Interviewer: The target is a RimI-like ribosomal protein S18 acetylase from Knoellia, and the site is a largely helical surface. The binder is a nanobody, numbered sequentially rather than by an antibody scheme.

Target: MTRLATPADVDVLLDLRVLMFTSMGTPLEALSDPAWRAEARAWLAAHVDHPATRIVVVEDGGEVVAGGVAEVLAGIPAPSMPRGRLGFISNVATFEHARGRGHGRAVMTDLVGWLEGDGDADRIDLAATEDGAHIYRTMGFTDAAFPTMRRFRP

Starting binder: QVKLQQSGGGLVQPGGSLRLSCAASESVSNVISMGWYRQAPGNQRELVATIISGGVTDYADSVKGRFTISRDNAKNTVYLQMNNLEPGDTAVYYCNLSVLKSPFDLGRYWGQGTQVTVSS

Backbone model:
């Protein structure tokens, strides 16, 4: 059902990333910045076969309709991740016409399986939309104990 | 539903020029990007050029300096000016439009394709 992304999938993954952000409330103006889009395109192209990432897509009817990204990131070891190997899932989205067919769950099952297997992550974090959170809780995700705080550059 | 109508293309000698056009069937708002892709037989479809809201462009390395993407918002049309064409540019060219229809619905639309053949 899922397959590894290739360089030919980079632009559809970028569209899925835009969709993820808009569904989470990011304003269109912020997403129209050409600099971030160029950096994101370059990142995706460089990481389709990178050993510390897994990027997957779902095809339906010969077209990509869903995808997601997992990374293993280095952090300071802690009781919840004793080797400092943080798994992070992002870019999970499904185009509207293909929703309700289990594609989001298929993507998450693949990425979690990789992070717990070859990715060898200590803990898996993500940021969830309200709709996605119900699925993720059935997969063993729980809310973080304390809020994430952000400081933006002026 | 948005439909994309392509025109231009054809047979041209090496060093020649062509201009491709792609017109949207209706005015669209919240355009994320417009782009041109190409596919030669036996190959995967590859990016040629994109243009985003605000007019900023990006090009595949193989076409930089030879191809120019542009748009005419009044005509809902995107263009690809192809100069100094080489046999390696032979492919079917597709235009693409990505539109944010709502915060939860991003639509991707493709043109029907137009053949470009560069042959001596």
């Amino acid at each position: 059902m899922t397959r590894l992304a290739t360089p030919a999938d980079v632009d559809v993954l970028l569209d899925l990333r835009v969709l993820m952000f808009t569904s989470m409330g990011t304003p269109l103006e912020a997403l129209s910045d050409p600099a971030w889009r160029a950096e994101a395109r370059a990142w995706l192209a460089a990481h389709v076969d990178h050993p510390a990432t897994r990027i997957v897509v779902v095809e339906d009817g010969g077209e990509v309709v869903a995808g997601g990204v997992a990374e293993v990131l280095a952090g300071i070891p802690a009781p919840s991740m004793p080797r400092g190997r943080l798994g992070f899932i992002s870019n999970v989205a499904t185009f509207e016409h293909a929703r309700g067919r289990g594609h989001g769950r298929a993507v998450m099952t693949d990425l979690v399986g990789w992070l717990e297997g070859d990715g060898d992550a200590d803990r898996i974090d993500l940021a969830a939309t309200e709709d996605g959170a119900h699925i993720y809780r059935t997969m063993g995700f729980t809310d973080a104990a304390f809020p994430t705080m952000r400081r933006f550059r002026p | 539903q948005v439909k994309l109508q392509q025109s231009g293309g054809g047979l041209v000698q090496p060093g020649g020029s062509l201009r491709l056009s792609c017109a949207a069937s209706e005015s669209v708002s919240n355009v994320i990007s417009m782009g041109w892709y190409r596919q030669a037989p036996g190959n995967q479809r590859e990016l040629v050029a994109t243009i985003i809201s605000g007019g900023v462009t990006d090009y595949a390395d193989s076409v930089k300096g030879r191809f120019t993407i542009s748009r005419d918002n009044a005509k809902n049309t995107v263009y690809l000016q192809m100069n100094n064409l080489e046999p390696g540019d032979t492919a079917v060219y597709y235009c693409n439009l990505s539109v944010l229809k709502s915060p939860f619905d991003l639509g991707r639309y493709w043109g029907q394709g137009t053949q470009v053949t560069v042959s001596s």

Designer: All structures and binding effects here are computed, not measured.

Interviewer: In the binder's CDR3 loop, Leu100 touches target Thr22, and the Pro103 backbone hydrogen-bonds to target Thr22 and Ser23. Would Leu100Ile with Pro103Gly hurt its grip?

Designer: Yes, predicted binding falls sharply, and no reliable pose emerges. Glycine may loosen the loop, or isoleucine may fit poorly.

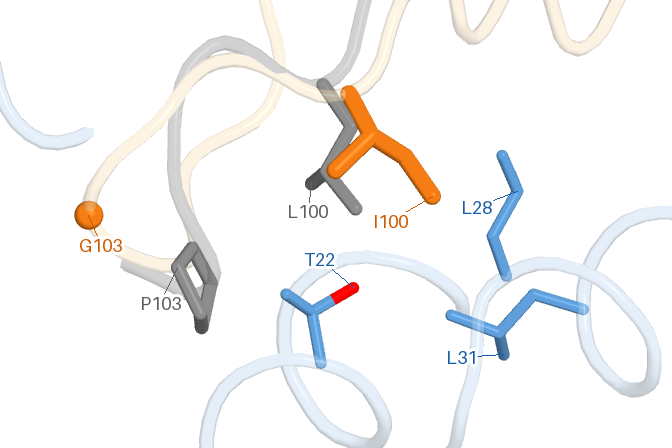
Leu100Ile and Pro103Gly near target Thr22 and Leu28, with old side chains gray, new ones orange and target residues blue. Here and below, any dashes link polar atoms that lie close in one sampled model; the discussion ignores those that don't recur across predictions.

Interviewer: Binder Phe104 meets target Ser23 and Arg99; binder Leu106 lies against target Asp15, Val18, Leu19 and Phe95. Do Phe104Tyr and Leu106Phe leave binding intact?

Designer: No, modelled binding is badly impaired and placement is uncertain. A ring may be too bulky for the leucine's space.

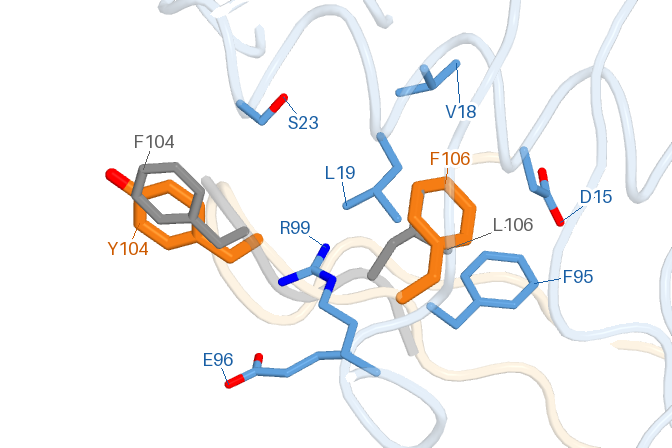
Leu106Phe and Phe104Tyr near target Leu19, Ser23 and Phe95.

Interviewer: Binder Met34 has no stable contact, Ile52 touches target Pro34 and Arg37, and binder Ser98 hydrogen-bonds to target Asp15. Are Met34Arg, Ile52Leu and Ser98Lys likely to make it stickier?

Designer: Yes, it is predicted stickier and becomes the parent for further mutations. Lys98 forms salt bridges with target Asp11 and Asp15, Leu52 keeps the same partners, and Arg34 stays unengaged. Binder Ile32 gains target Leu28, while binder Asp58 and Leu106 lose contacts. A positive charge beside neighboring acids plausibly explains the gain, though no mutation is isolated.

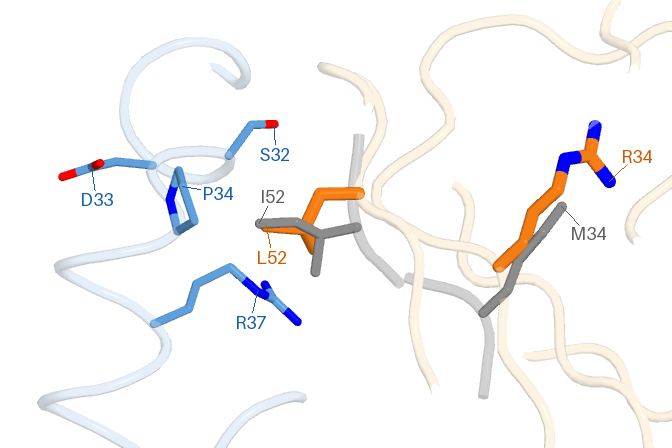
Ile52Leu and Met34Arg, with target Pro34 and Arg37.

Interviewer: Would Ile32Leu, Leu52Pro and Pro103Asp help or hurt, given the existing contacts with target Leu28, Pro34 and Ser23, respectively?

Designer: Hurt, greatly, in the prediction, leaving no clear pose. Proline may distort the CDR2 strand, and losing proline may relax CDR3.

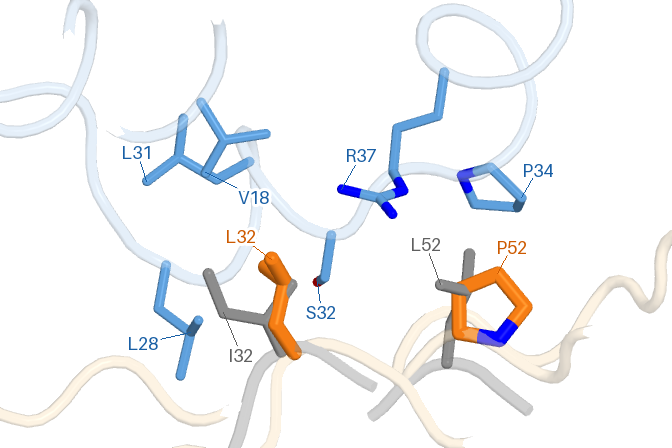
Ile32Leu and Leu52Pro near target Leu28 and Pro34.

Interviewer: Binder Arg108 salt-bridges target Asp15 and leans on target Phe95. True or false: Arg108Tyr, with Ile32Thr and Pro103Asp at those same Leu28 and Ser23 contacts, would favor binding.

Designer: False; computed binding is far worse, with no settled arrangement. Removing a positive charge and adding a negative one probably suits this acidic surface poorly.

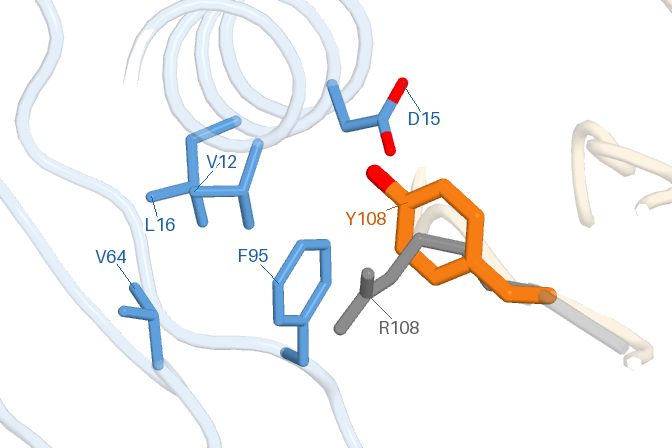
Arg108Tyr overlaid on the parent's pose, near target Asp15 and Phe95.

Interviewer: Binder Val31 has no lasting contact, and Asp105 rests against the like-charged target Glu96. Would Val31Leu with Asp105Leu weaken the grip?

Designer: Yes, the expected loss is large, and the binder cannot be placed reliably. The contacts don't explain it.

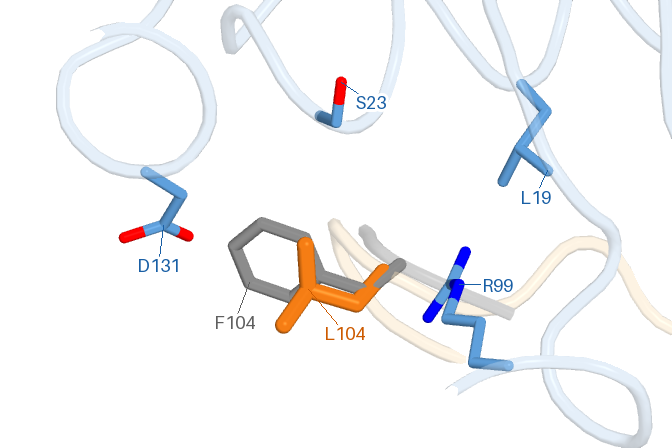
Phe104Leu near target Ser23 and Arg99.

Interviewer: Before that Val31Leu and Asp105Leu design comes Leu100Phe with Phe104Leu, on the same parent, where the old side chains touch target Thr22 and Ser23. Does that pair leave binding intact?

Designer: No, it is also predicted far weaker, without a dependable pose. Both positions stay hydrophobic, so shape probably matters. Asp105Leu is more puzzling, because it removes an apparent repulsion.

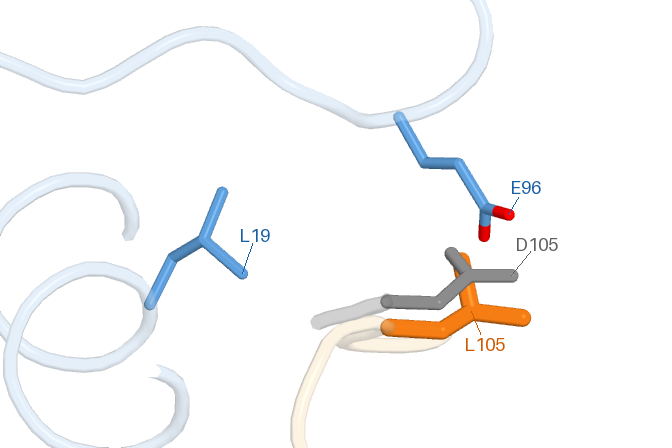
Asp105Leu near target Leu19 and Glu96.

Interviewer: Binder Ile32 touches target Leu28, and binder Arg108 pairs with target Asp15. Are Ile32Asp and Arg108Phe likely to make it stickier?

Designer: No, it is modelled as much less sticky, with its position unresolved. Aspartate is probably a poor neighbor for leucine, and phenylalanine cannot form a salt bridge.

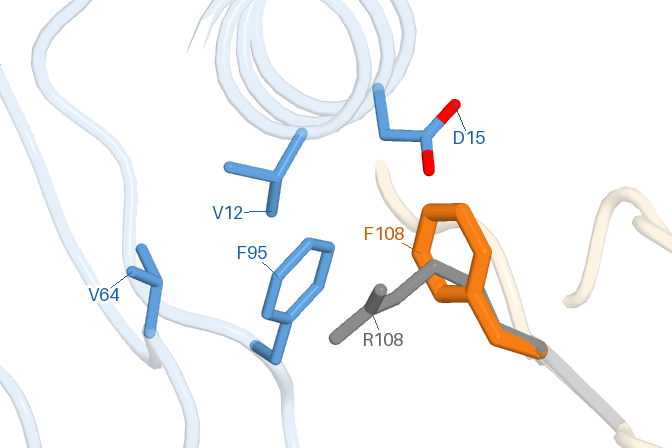
Arg108Phe overlaid on the parent's pose, near target Asp15 and Phe95.

Interviewer: Binder Asp58 now lacks a steady partner, while Ile32 still meets target Leu28. Would Ile32Leu with Asp58Glu help or hurt?

Designer: Help, by prediction, making this the parent. Leu32 nestles among target Val18, Leu28, Leu31 and Ser32, while binder Glu58 grazes target Pro34 and Arg41. Binder Asn30 loses target Leu28, and binder Pro103 its bond to target Thr22. Fuller hydrophobic packing seems the likelier cause, though either mutation could contribute.

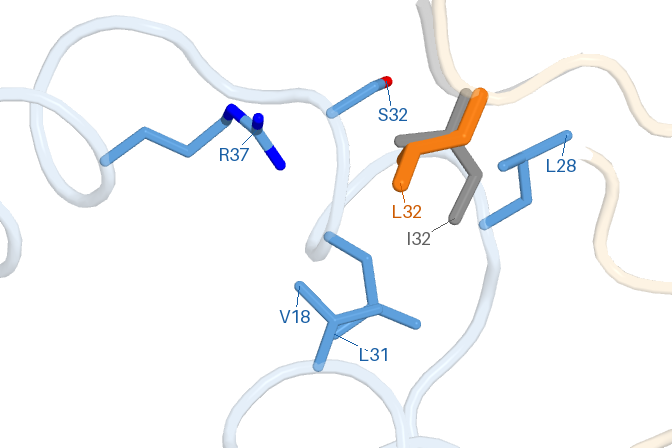
Ile32Leu near target Val18, Leu28 and Leu31.

Interviewer: True or false: Leu32Phe in that patch, with Phe104Tyr at the contact with target Ser23 and Arg99, would favor binding.

Designer: False; predicted binding is about the same, so the parent stays. Phe32 trades target Ser32 for Arg37, binder Tyr104 keeps its contacts, and Glu58 gains salt bridges. This tolerance suggests Leu106Phe is the problem in the earlier tyrosine design, although the parents differ.

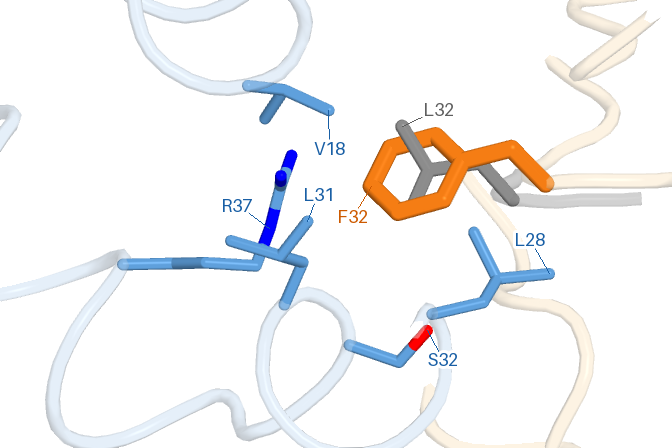
Leu32Phe near target Leu28, Leu31 and Arg37.

Interviewer: Binder Lys98 and Arg108 both salt-bridge target Asp15. Would Lys98Gln with Arg108Val hurt the grip?

Designer: Yes, computed binding drops steeply, and no convincing pose remains. Neutral side chains presumably leave the target's acids uncompensated.

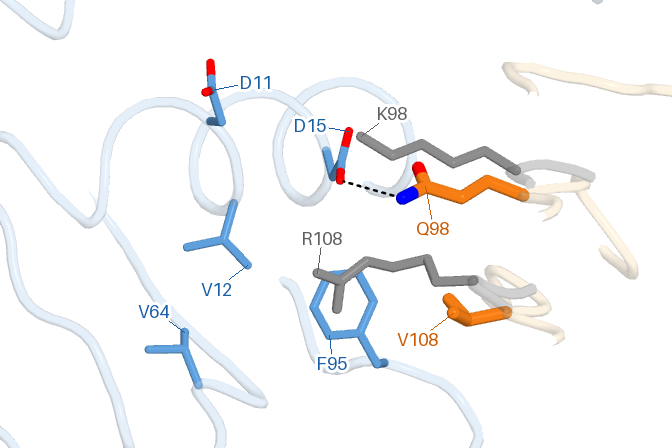
Lys98Gln and Arg108Val near target Asp11 and Asp15.

Interviewer: Binder Leu52, Asp105 and Arg108 touch target Pro34, Glu96 and Asp15, respectively. Do Leu52Phe, Asp105Gly and Arg108Phe leave binding intact?

Designer: No, it is predicted to suffer greatly. Phe52 meets target Ser32 and Arg37, and the binder's Gly105 backbone bonds to target Thr22. Binder Phe108 still packs but has no salt bridge, and Lys98 loses target Asp11. The lost charge pairing may outweigh the new contacts.

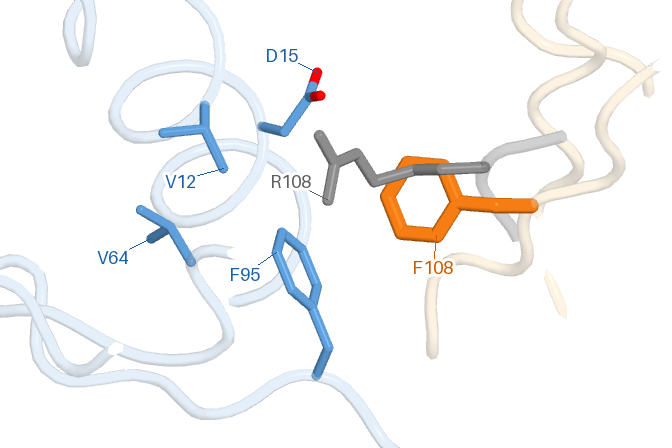
Arg108Phe near target Asp15 and Phe95.

Interviewer: Binder Lys98 pairs with target Asp11 and Asp15; binder Phe104 touches target Ser23. Are Lys98Ser and Phe104Leu likely to make it stickier?

Designer: No, it is expected to be far less sticky, with no firm placement. Losing the charge, the ring or both could be responsible.

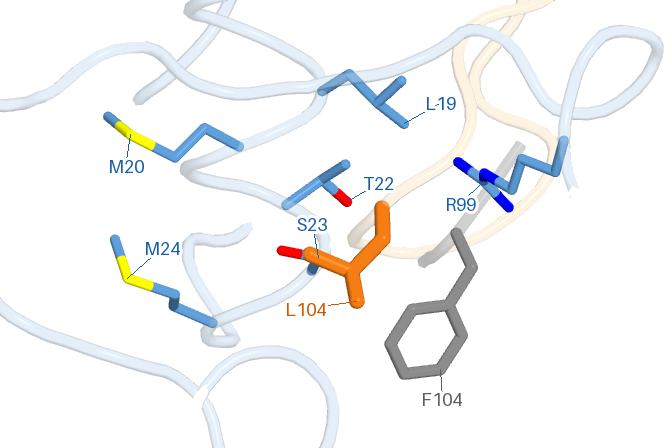
Phe104Leu overlaid on the parent's pose, near target Ser23 and Arg99.

Interviewer: Binder Leu52 touches target Pro34 and Arg37; binder Leu100 touches target Thr22 and Leu28. Would Leu52Lys with Leu100Phe help or hurt?

Designer: Hurt, heavily, as modelled, and the pose is uncertain. Lysine may repel target Arg37, and phenylalanine may crowd its neighbors.

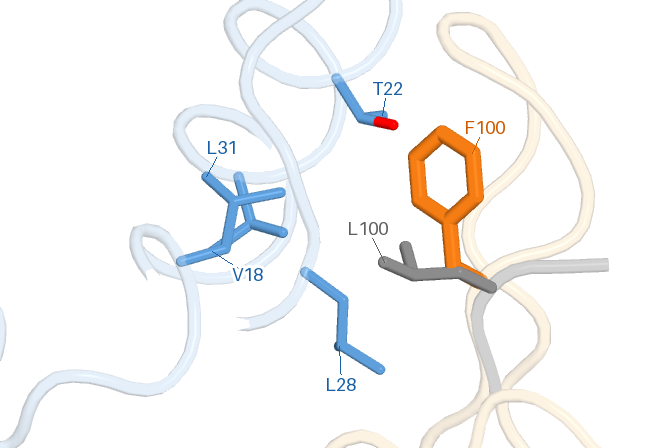
Leu100Phe overlaid on the parent's pose, near target Thr22 and Leu28.

Interviewer: Binder Lys98 and Leu106 contact target Asp15, and binder Pro103 bonds to target Ser23. True or false: Lys98Arg, Pro103Phe and Leu106Phe would favor binding.

Designer: False; predicted binding is far poorer, with no trustworthy pose. The charge is kept, so added bulk or altered loop shape may be responsible.

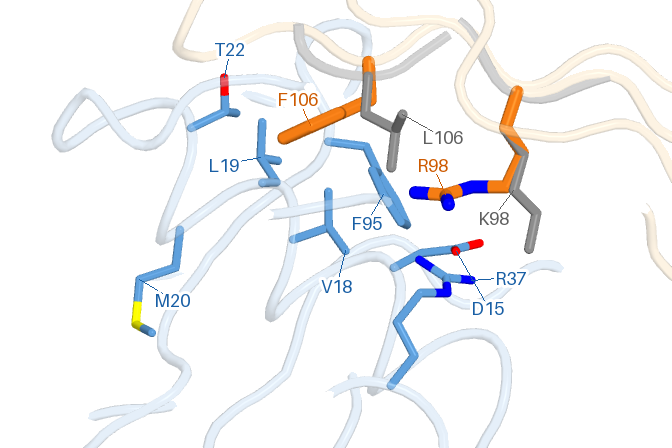
Leu106Phe and Lys98Arg overlaid on the parent's pose, near target Asp15 and Leu19.

Interviewer: Binder Leu106 and Arg108 both lie against target Asp15. Would Leu106Met with Arg108Gln hurt the grip?

Designer: Yes, the computed grip is much weaker. Met106 also reaches target Val18 and Leu19, but binder Gln108 only brushes target Asp15. The extra packing apparently cannot replace the arginine's contacts.

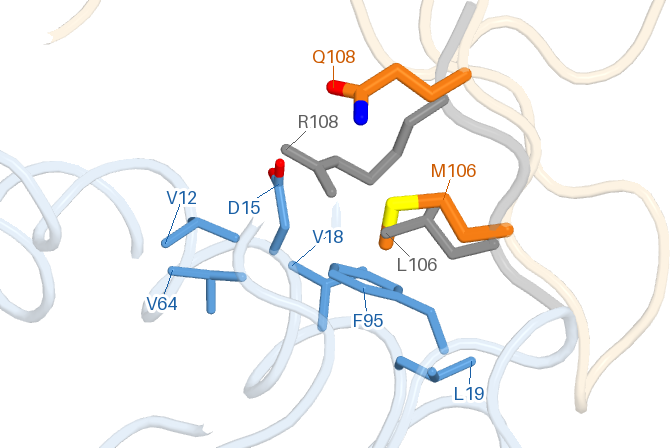
Leu106Met and Arg108Gln near target Asp15, Val18 and Phe95.

Interviewer: Binder Glu58 skims target Pro34 and Arg41, and binder Pro103 bonds to target Ser23. Do Glu58Arg and Pro103Gly leave binding intact?

Designer: No, a severe loss is predicted, without a clear pose. Arginine may be repelled by the target's arginines, and glycine may make the loop too flexible.

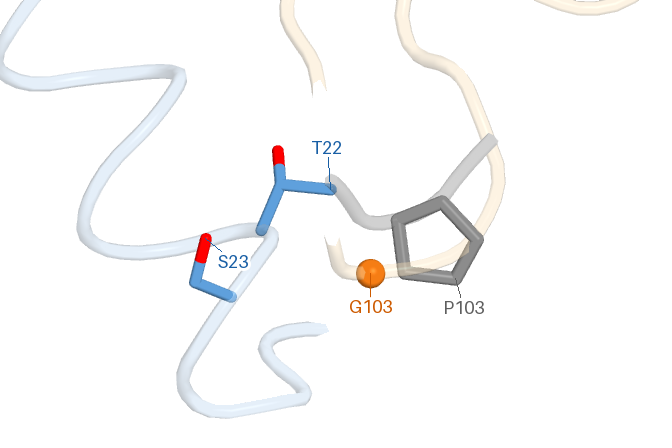
Pro103Gly near target Thr22 and Ser23.

Interviewer: Binder Val56 touches target Pro34, and binder Gly107 has no regular partner. Are Val56Gly and Gly107Arg likely to make it stickier?

Designer: Yes, it is predicted stickier and becomes the parent. Gly56 and Arg107 only graze target Pro34 and Glu96, respectively. However, binder Glu58 gains salt bridges to target Arg37 and Arg41, and binder Arg108 exchanges its salt bridge for a hydrogen bond to the target's Val64 backbone. The benefit may be indirect, through a small repositioning.

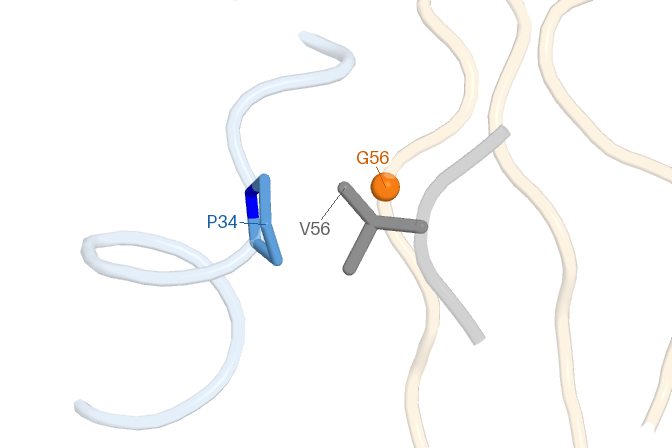
Val56Gly near target Pro34.

Interviewer: Which design is best overall?

Designer: That one, predicted to bind far better than the start. It carries Ile32Leu, Met34Arg, Ile52Leu, Val56Gly, Asp58Glu, Ser98Lys and Gly107Arg.

Final binder: QVKLQQSGGGLVQPGGSLRLSCAASESVSNVLSRGWYRQAPGNQRELVATILSGGGTEYADSVKGRFTISRDNAKNTVYLQMNNLEPGDTAVYYCNLKVLKSPFDLRRYWGQGTQVTVSS

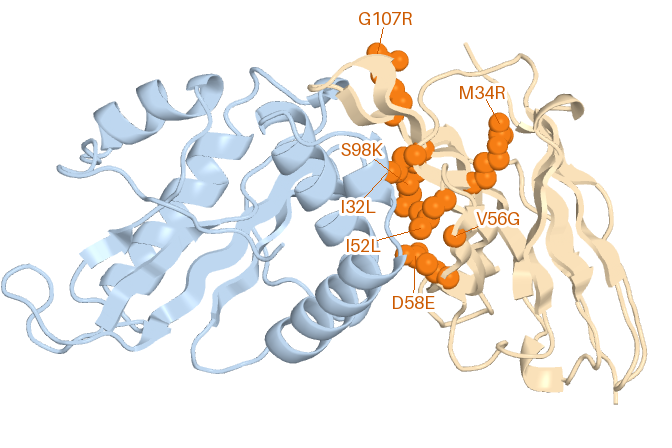
The final complex, with the target pale blue, the binder pale orange and side chains that differ from the start as orange spheres.

Interviewer: What does this target want from a binder?

Designer: The predictions favor complementary charges: binder Lys98 against target Asp11 and Asp15, binder Glu58 facing target Arg37 and Arg41, and binder Arg108 beside target Asp15 and Phe95. They favor leucines at binder positions 32, 52, 100 and 106 for packing, with phenylalanine tolerated at 32. Proline at 103 and an aromatic ring at 104 suit the contact around target Ser23, while framework Tyr37 hydrogen-bonds to target Asp11.

They disfavor neutralizing binder positions 98 or 108, putting rings at 100 or 106, and replacing Pro103 or Asp105. Because the mutations come in groups, each single-position preference remains an inference.